# Fitting a minibinder to a phosphoglycerate/bisphosphoglycerate mutase

This site on the phosphoglycerate/bisphosphoglycerate mutase of Acetobacter orientalis mixes hydrophobic side chains with charged groups and exposed loop backbone. The chemical problem is to cover the nonpolar surface while compensating any polar group that loses its water.

Target sequence: MNSIKPTPPIRLVCFAAPLPPEVKQGCFPAAEARVSVKNIEEILDYTNHFYAAEHIILAPDVHIDPPPLSAALAPLTEPALHDRCHGLWHGQNLRSVPQEALARYVREEDFAPPEGETGHQFQARISTWLLQATLHGCTLVVARPPVVRALAVHALGGQSTLTHHLDSEPETATILTHHAGHWRVRQYGARV

Starting minibinder, 86 residues: MERIIKAIKEYGDPEISDEGAELAVKKFLASLFPGVDADQVVIKSASYDSSTDTATVKFEVHGAEVTEHEETFSIFFVILHHIYYG

Predicted complex (target, then binder):
């Protein structure tokens, strides 16, 4: 007589990509820019300390170069995992954006830059992706830092306002596990 | 620090507290070092050049040893770092 077979656990190791160069120049991320991840083998080695990496999902605004050595880990681009849309603010220096609007952007979950996303909309997009994804085994997700934080917010059962209580550091790893219908945060924001 | 805090309020987040603005500077400075948290950063002196919108900060990092550092940076790095993280 066989025991009841549980659903296999799902593991997400989420790597927060480096800051875009234009952010270091005082600008919002450019609409067409892709930030480069140059150390994918080191990230995979880190991942493999916890779980055997079986898949790589890549945000469309991140580029892995050089690619993974293993052809079995060729990244699959997932359009839904792009960074929060800044609309007309893309590429603009902070000095060209009205001060009042910046304050609202920082504090208000229902504020959007013109043609951009609100914090609520951004969180909802990431949460919807995670709810609808057909994940199995261990997946390495490579995305911009706010996306990695939004995945963790969903795993904690939070809403977009939980964002204000979590740092979102680039070049860190966050580990999420799913067991029997529940997400758990195993690790948050560890330096790789 | 007063002028740096004023610039953060003027160009970035007008409702940030003085303590929050100083924390934003410390978080930015900590991010330059592997494994350093903002509470390990002790600011010793600071100046601000309004003609270039740059800050110069002398600070210590308190890890296994106390190390001394000086950084010059655009205030907009701190503001966007704060916005992007918070």
């Amino acid at each position: 007589m066989n025991s009841i077979k549980p659903t296999p656990p799902i593991r997400l190791v989420c790597f927060a990509a480096p800051l875009p160069p234009e952010v270091k120049q005082g600008c919002f991320p450019a609409a067409e820019a892709r930030v480069s991840v140059k150390n994918i083998e080191e990230i995979l080695d880190y991942t493999n300390h916890f779980y055997a990496a079986e898949h790589i999902i890549l945000a469309p605004d991140v580029h892995i170069d050089p690619p993974p050595l293993s052809a079995a880990l060729a990244p699959l681009t997932e359009p839904a995992l792009h960074d929060r849309c800044h609309g007309l603010w893309h590429g603009q220096n902070l000095r060209s954006v009205p001060q009042e609007a910046l304050a609202r952007y920082v504090r208000e979950e229902d504020f959007a830059p013109p043609e951009g996303e609100t914090g609520h909309q951004f969180q909802a997009r990431i949460s919807t992706w995670l709810l609808q994804a057909t994940l199995h085994g261990c997946t390495l997700v490579v995305a911009r830092p706010p996306v990695v934080r939004a995945l963790a917010v969903h795993a904690l059962g939070g809403q977009s306002t939980l964002t204000h209580h979590l740092d979102s550091e680039p070049e860190t790893a966050t580990i999420l596990t799913h067991h029997a219908g529940h997400w758990r945060v195993r690790q948050y924001g560890a330096r790789v | 620090m007063e002028r740096i805090i004023k610039a953060i309020k003027e160009y970035g987040d007008p409702e940030i507290s003085d303590e929050g603005a100083e924390l934003a500077v410390k978080k930015f400075l900590a991010s330059l070092f592997p494994g350093v948290d903002a509470d390990q950063v002790v600011i010793k002196s600071a100046s601000y050049d309004s003609s270039t919108d740059t800050a110069t900060v002398k600070f210590e990092v308190h890890g296994a040893e106390v190390t001394e550092h000086e950084e010059t940076f655009s205030i907009f790095f701190v503001i966007l770092h704060h916005i992007y993280y918070g």

All structures and outcomes here are computed, so the rankings reflect predicted interface quality rather than measured affinity. Each step modifies the working design, the best variant so far, and is compared with it.

## Helix 3 against the target's loops

Step 1, Y85V, is predicted to be strongly beneficial and is carried forward. At the end of binder helix 3, tyrosine lies against target S168, E169 and P170, with a backbone hydrogen bond to R149. Valine still touches E169 but bonds to target S168, including a backbone-to-backbone link. Elsewhere, binder I83, Y84 and V36 gain contacts with target L102, P20 and R191, respectively. The smaller side chain plausibly lets the helix end settle closer.

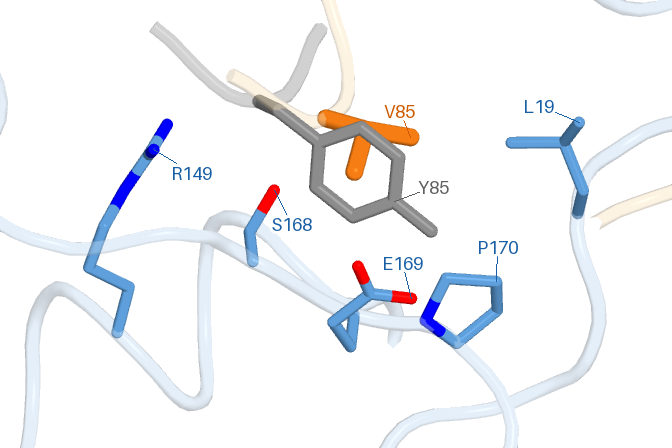
Y85V beside target R149, S168, E169 and P170, with the old side chain gray, the new one orange and target residues blue. Each close-up shows one of several predicted models, with close polar atoms joined by dashes; the text goes by what most predictions agree on, which may be fewer bonds.

In step 2, F77Q ranks higher and joins the working design. Phenylalanine rests on target Q25. Glutamine preserves that contact and adds a hydrogen bond to the backbone of target K24, which a phenyl ring cannot supply. This may explain the gain, although binder D53 also forms a salt bridge with target R95.

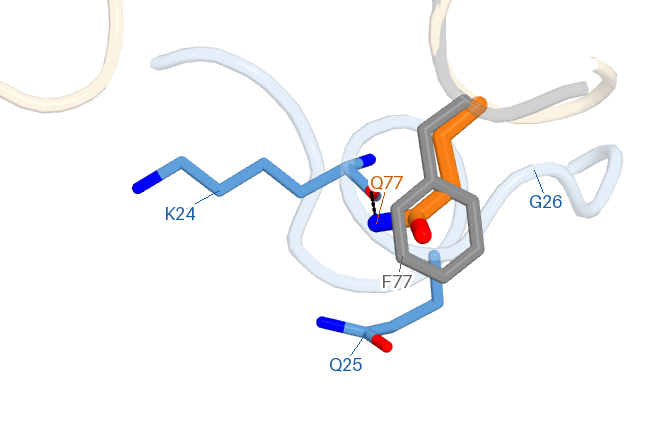
F77Q beside target K24, Q25 and G26.

Step 3 pairs L80A with Y84I and is predicted to be neutral, so neither is kept. Binder L80 covers target V23, G26, C27 and F28, whereas alanine meets G26 and L94. Binder Y84 nestles among target L19, P20, V23, P145 and P146 and hydrogen bonds to D83; isoleucine retains only V23. The contacts do not explain why such losses cost so little.

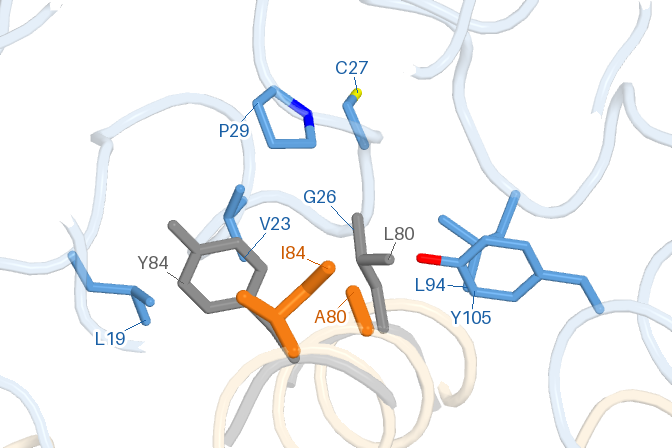
L80A and Y84I among target L19, V23, G26 and L94.

## Helix 2 and the target's helical patch

The substitution in step 4, F28L in binder helix 2, ranks lower and is dropped. Phenylalanine only grazes target K24, and leucine has no persistent target contact. The interface offers little explanation, though the ring may support the binder's own fold.

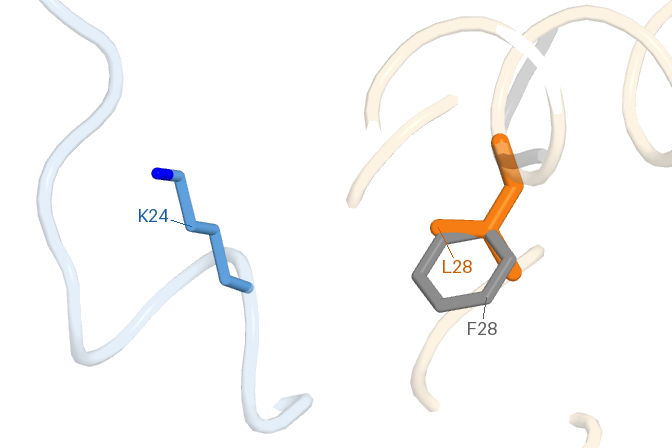
Binder F28L near target K24.

Step 5 combines T52Q and I83N, a pair predicted to be deleterious. Binder position 52 just brushes target R95 in either form. Binder I83 covers target L102, Y105 and V106, while asparagine keeps only Y105, to which it hydrogen bonds. The salt bridge from binder E15 to target R107 also disappears. An amide on a hydrophobic patch is a likely cost, but neither substitution is tested alone.

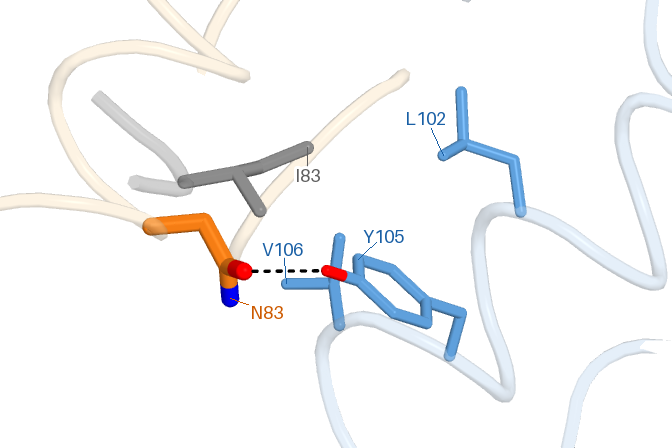
Binder I83N against target L102, Y105 and V106.

## Along helix 3 to the C terminus

G86R, in step 6, is predicted to be tolerated, leaving the working design unchanged. The terminal glycine sits at the edge of target D167. Arginine gains a backbone hydrogen bond to target R149, but binder D13, E15 and V85 lose interactions with target V106, R107 and E169, respectively. These changes may cancel.

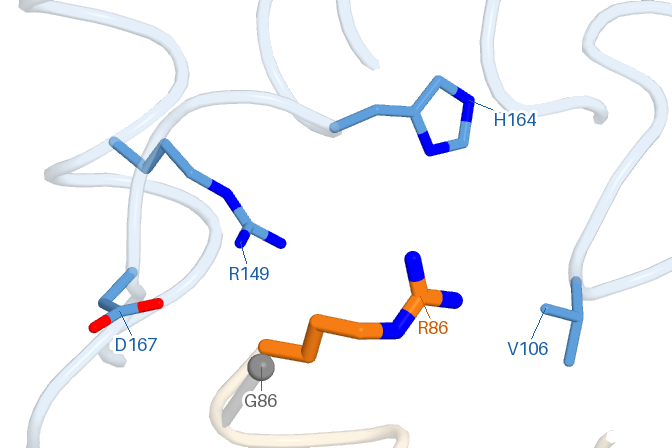
G86R near target V106, R149, H164 and D167.

Step 7, L80A with V85M, ranks about level and is not adopted. Alanine gives up target C27 and F28, keeps V23 and G26, and adds L94. Methionine reaches target L19 and preserves the backbone-to-backbone bond with S168, but loses valine's other bond to that serine. A level result could conceal opposing effects.

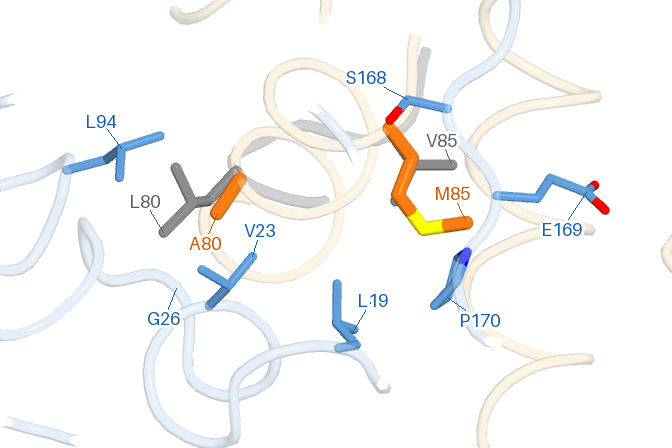
L80A and V85M with target L19, V23, L94 and S168.

In step 8, F76Q and L80A together are predicted to be advantageous, and both enter the working design. Binder F76 lies on target L94 and R95; glutamine touches these plus G26 and N93. Alanine again exchanges target C27 and F28 for L94. A flexible polar side chain may suit this partly polar edge, with alanine making room one helical turn away. The credit belongs to the pair, since neither is isolated.

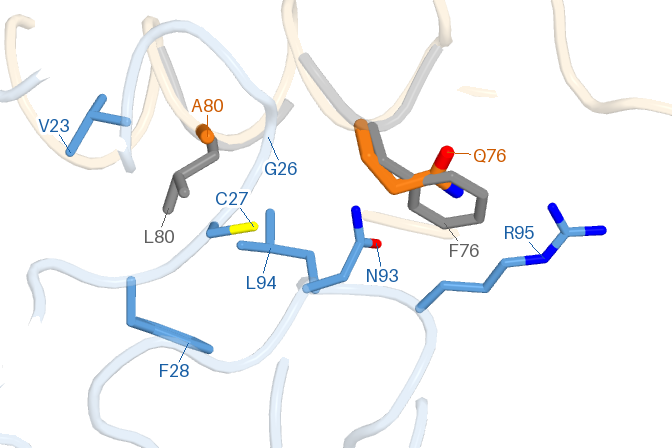
F76Q and L80A beside target V23, G26, N93, L94 and R95.

## Helix 1 and the contact face of helix 3

Step 9 introduces Y11Q and V85Q, and the design ranks lower. In binder helix 1, Y11 leans on target Q99, while glutamine only skims Q99 and L102. Binder Q85 retains target P170 and the backbone-to-backbone bond with S168, but lacks the additional S168 bond. Either loss could matter.

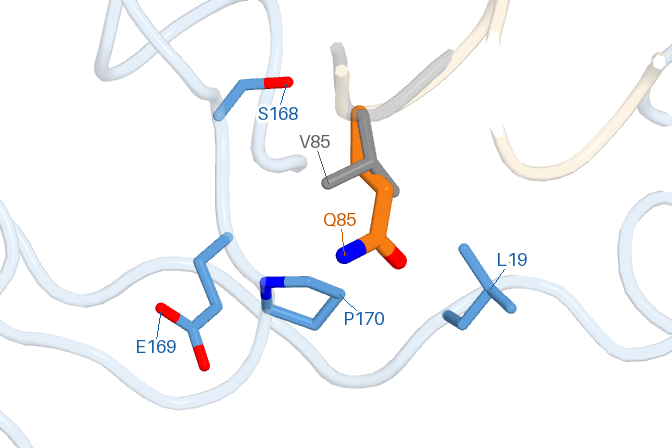
V85Q beside target L19, S168, E169 and P170.

For step 10, E10A with Q77N is predicted to be severely damaging. Yet alanine preserves the backbone hydrogen bond to target Q99, and asparagine, like glutamine, bonds to target K24 and touches Q25. Binder P14 does lose target A103, and binder Q76 loses target L94. The shorter amide might pull helix 3 out of position, but the contacts neither explain the size of the drop nor identify the substitution responsible.

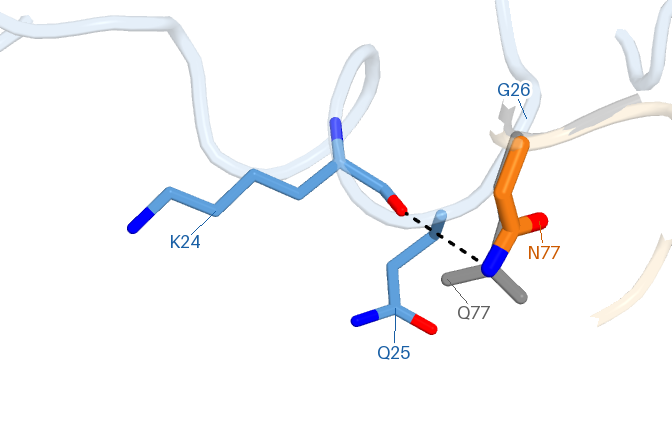
Q77N beside target K24, Q25 and G26.

Q76Y and Y84I, in step 11, rank lower together. Tyrosine at binder position 76 contacts only target L94 and R95, as phenylalanine does. Isoleucine at 84 touches target V23, F28 and P29, but loses L19, P20, P145 and P146, along with hydrogen bonds to D83 and S168. Binder V85 also loses its backbone-to-backbone link, suggesting that the helix end is less well seated.

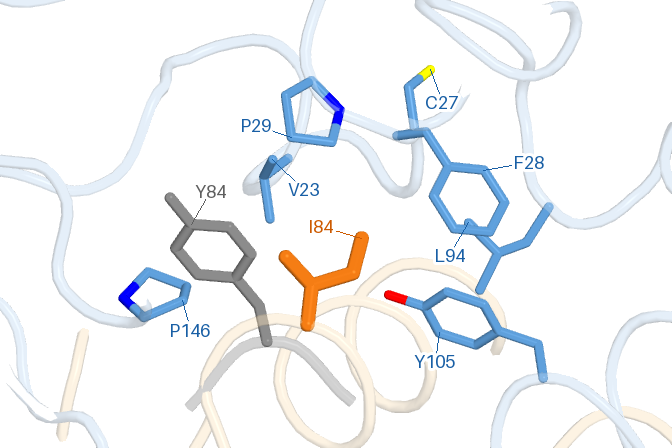
Y84I among target V23, F28, P29 and P146.

Step 12 makes V85M alone, which is predicted to be deleterious. Methionine adds contacts with target L19 and E169 and a backbone bond to R149. However, only its backbone-to-backbone bond with target S168 survives, and binder Y84 loses its own bond to that serine. Compact valine may position this backbone better. The level result in step 7 cautions that the effect may depend on accompanying residues.

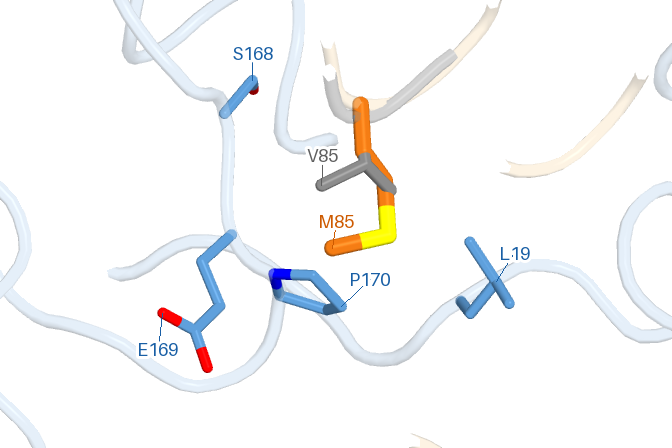
V85M beside target L19, S168, E169 and P170.

## The polar rim

In step 13, G35D is predicted to be neutral and is not kept. Glycine in this binder loop makes a backbone hydrogen bond to target R191, which aspartate scarcely contacts. Placing opposite charges near each other does not guarantee a salt bridge.

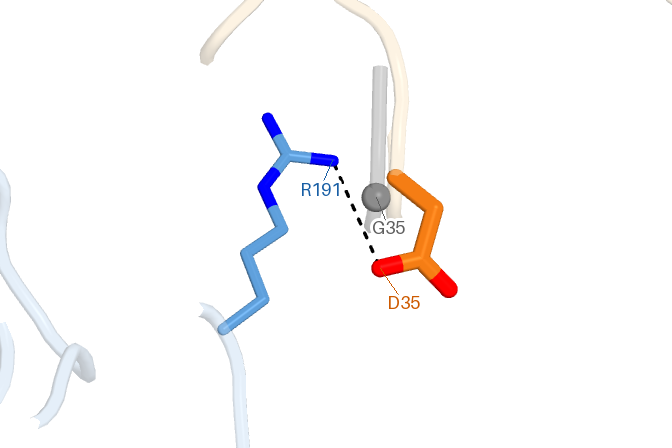
G35D near target R191.

Step 14, E10K with Q77E, ranks about the same, and the working design stands. Lysine loses the backbone bond to target Q99. Glutamate stays on target Q25 but loses the bond to the K24 backbone, consistent with a carboxylate's inability to donate one. A new hydrogen bond from binder Q76 to target R95 may compensate, so the K24 bond appears dispensable in this setting.

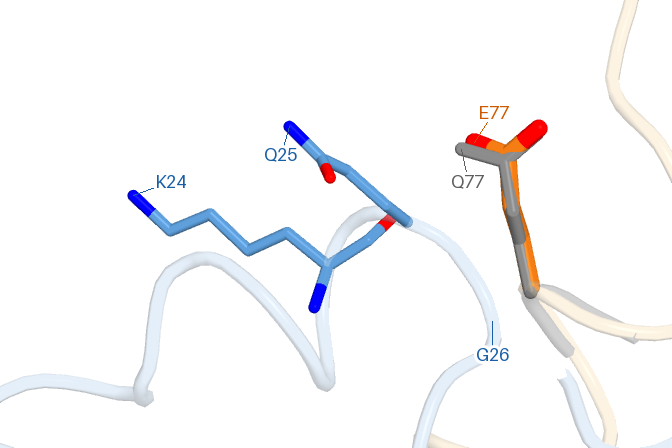
Q77E beside target K24, Q25 and G26.

## The pocket around target D83

With Y84L, in step 15, the design ranks lower. Tyrosine spans target L19, P20, V23, P29, P145 and P146 and bonds to D83 and S168. Leucine reaches only V23, and neighboring binder V85 loses target P170 and a bond to S168. Tyrosine's reach and hydroxyl probably suit this pocket, although step 3 shows that replacing it is not costly in every context.

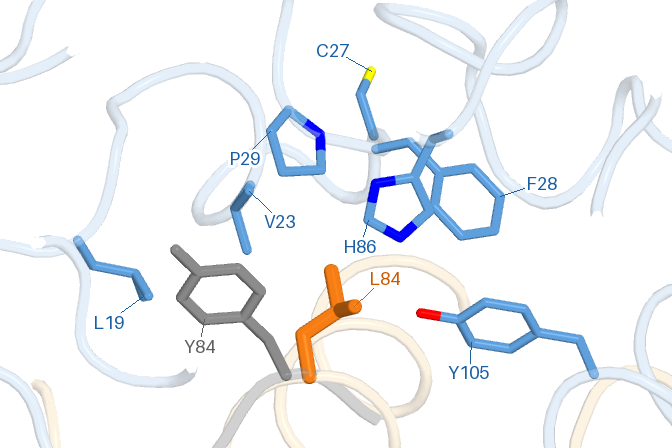
Y84L among target L19, V23, F28 and P29.

## The whole interface

The best design overall comes from step 8. It carries F76Q, F77Q, L80A and Y85V, ranks far higher than the start, and has a confidently predicted interface.

Final sequence: MERIIKAIKEYGDPEISDEGAELAVKKFLASLFPGVDADQVVIKSASYDSSTDTATVKFEVHGAEVTEHEETFSIQQVIAHHIYVG

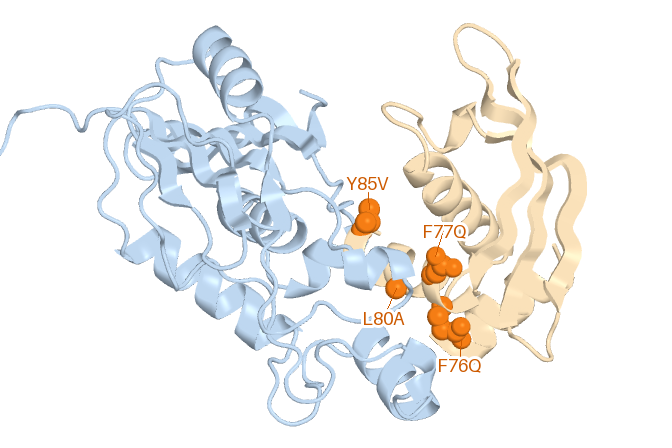
The final complex, with the target pale blue, the binder pale orange and side chains that differ from the start as orange spheres.

The predictions favor an interface carried by binder helix 3. They prefer compact valine at 85, with its backbone bonded to target S168, and tyrosine at 84, reaching target D83. Hydrophobic isoleucine at 83 appears suited to target Y105 and V106. Earlier in the helix, they favor glutamine at 77, and glutamine at 76 paired with alanine at 80. Around this core, binder E15, K27, D37 and D53 form modelled salt bridges with target R107, D167, R191 and R95, respectively.

In the binder, the predictions discourage larger side chains at 85 and leucine at 84 or 28. Evidence from paired substitutions also argues, less specifically, against asparagine at 77 or 83 and an aromatic ring at 76.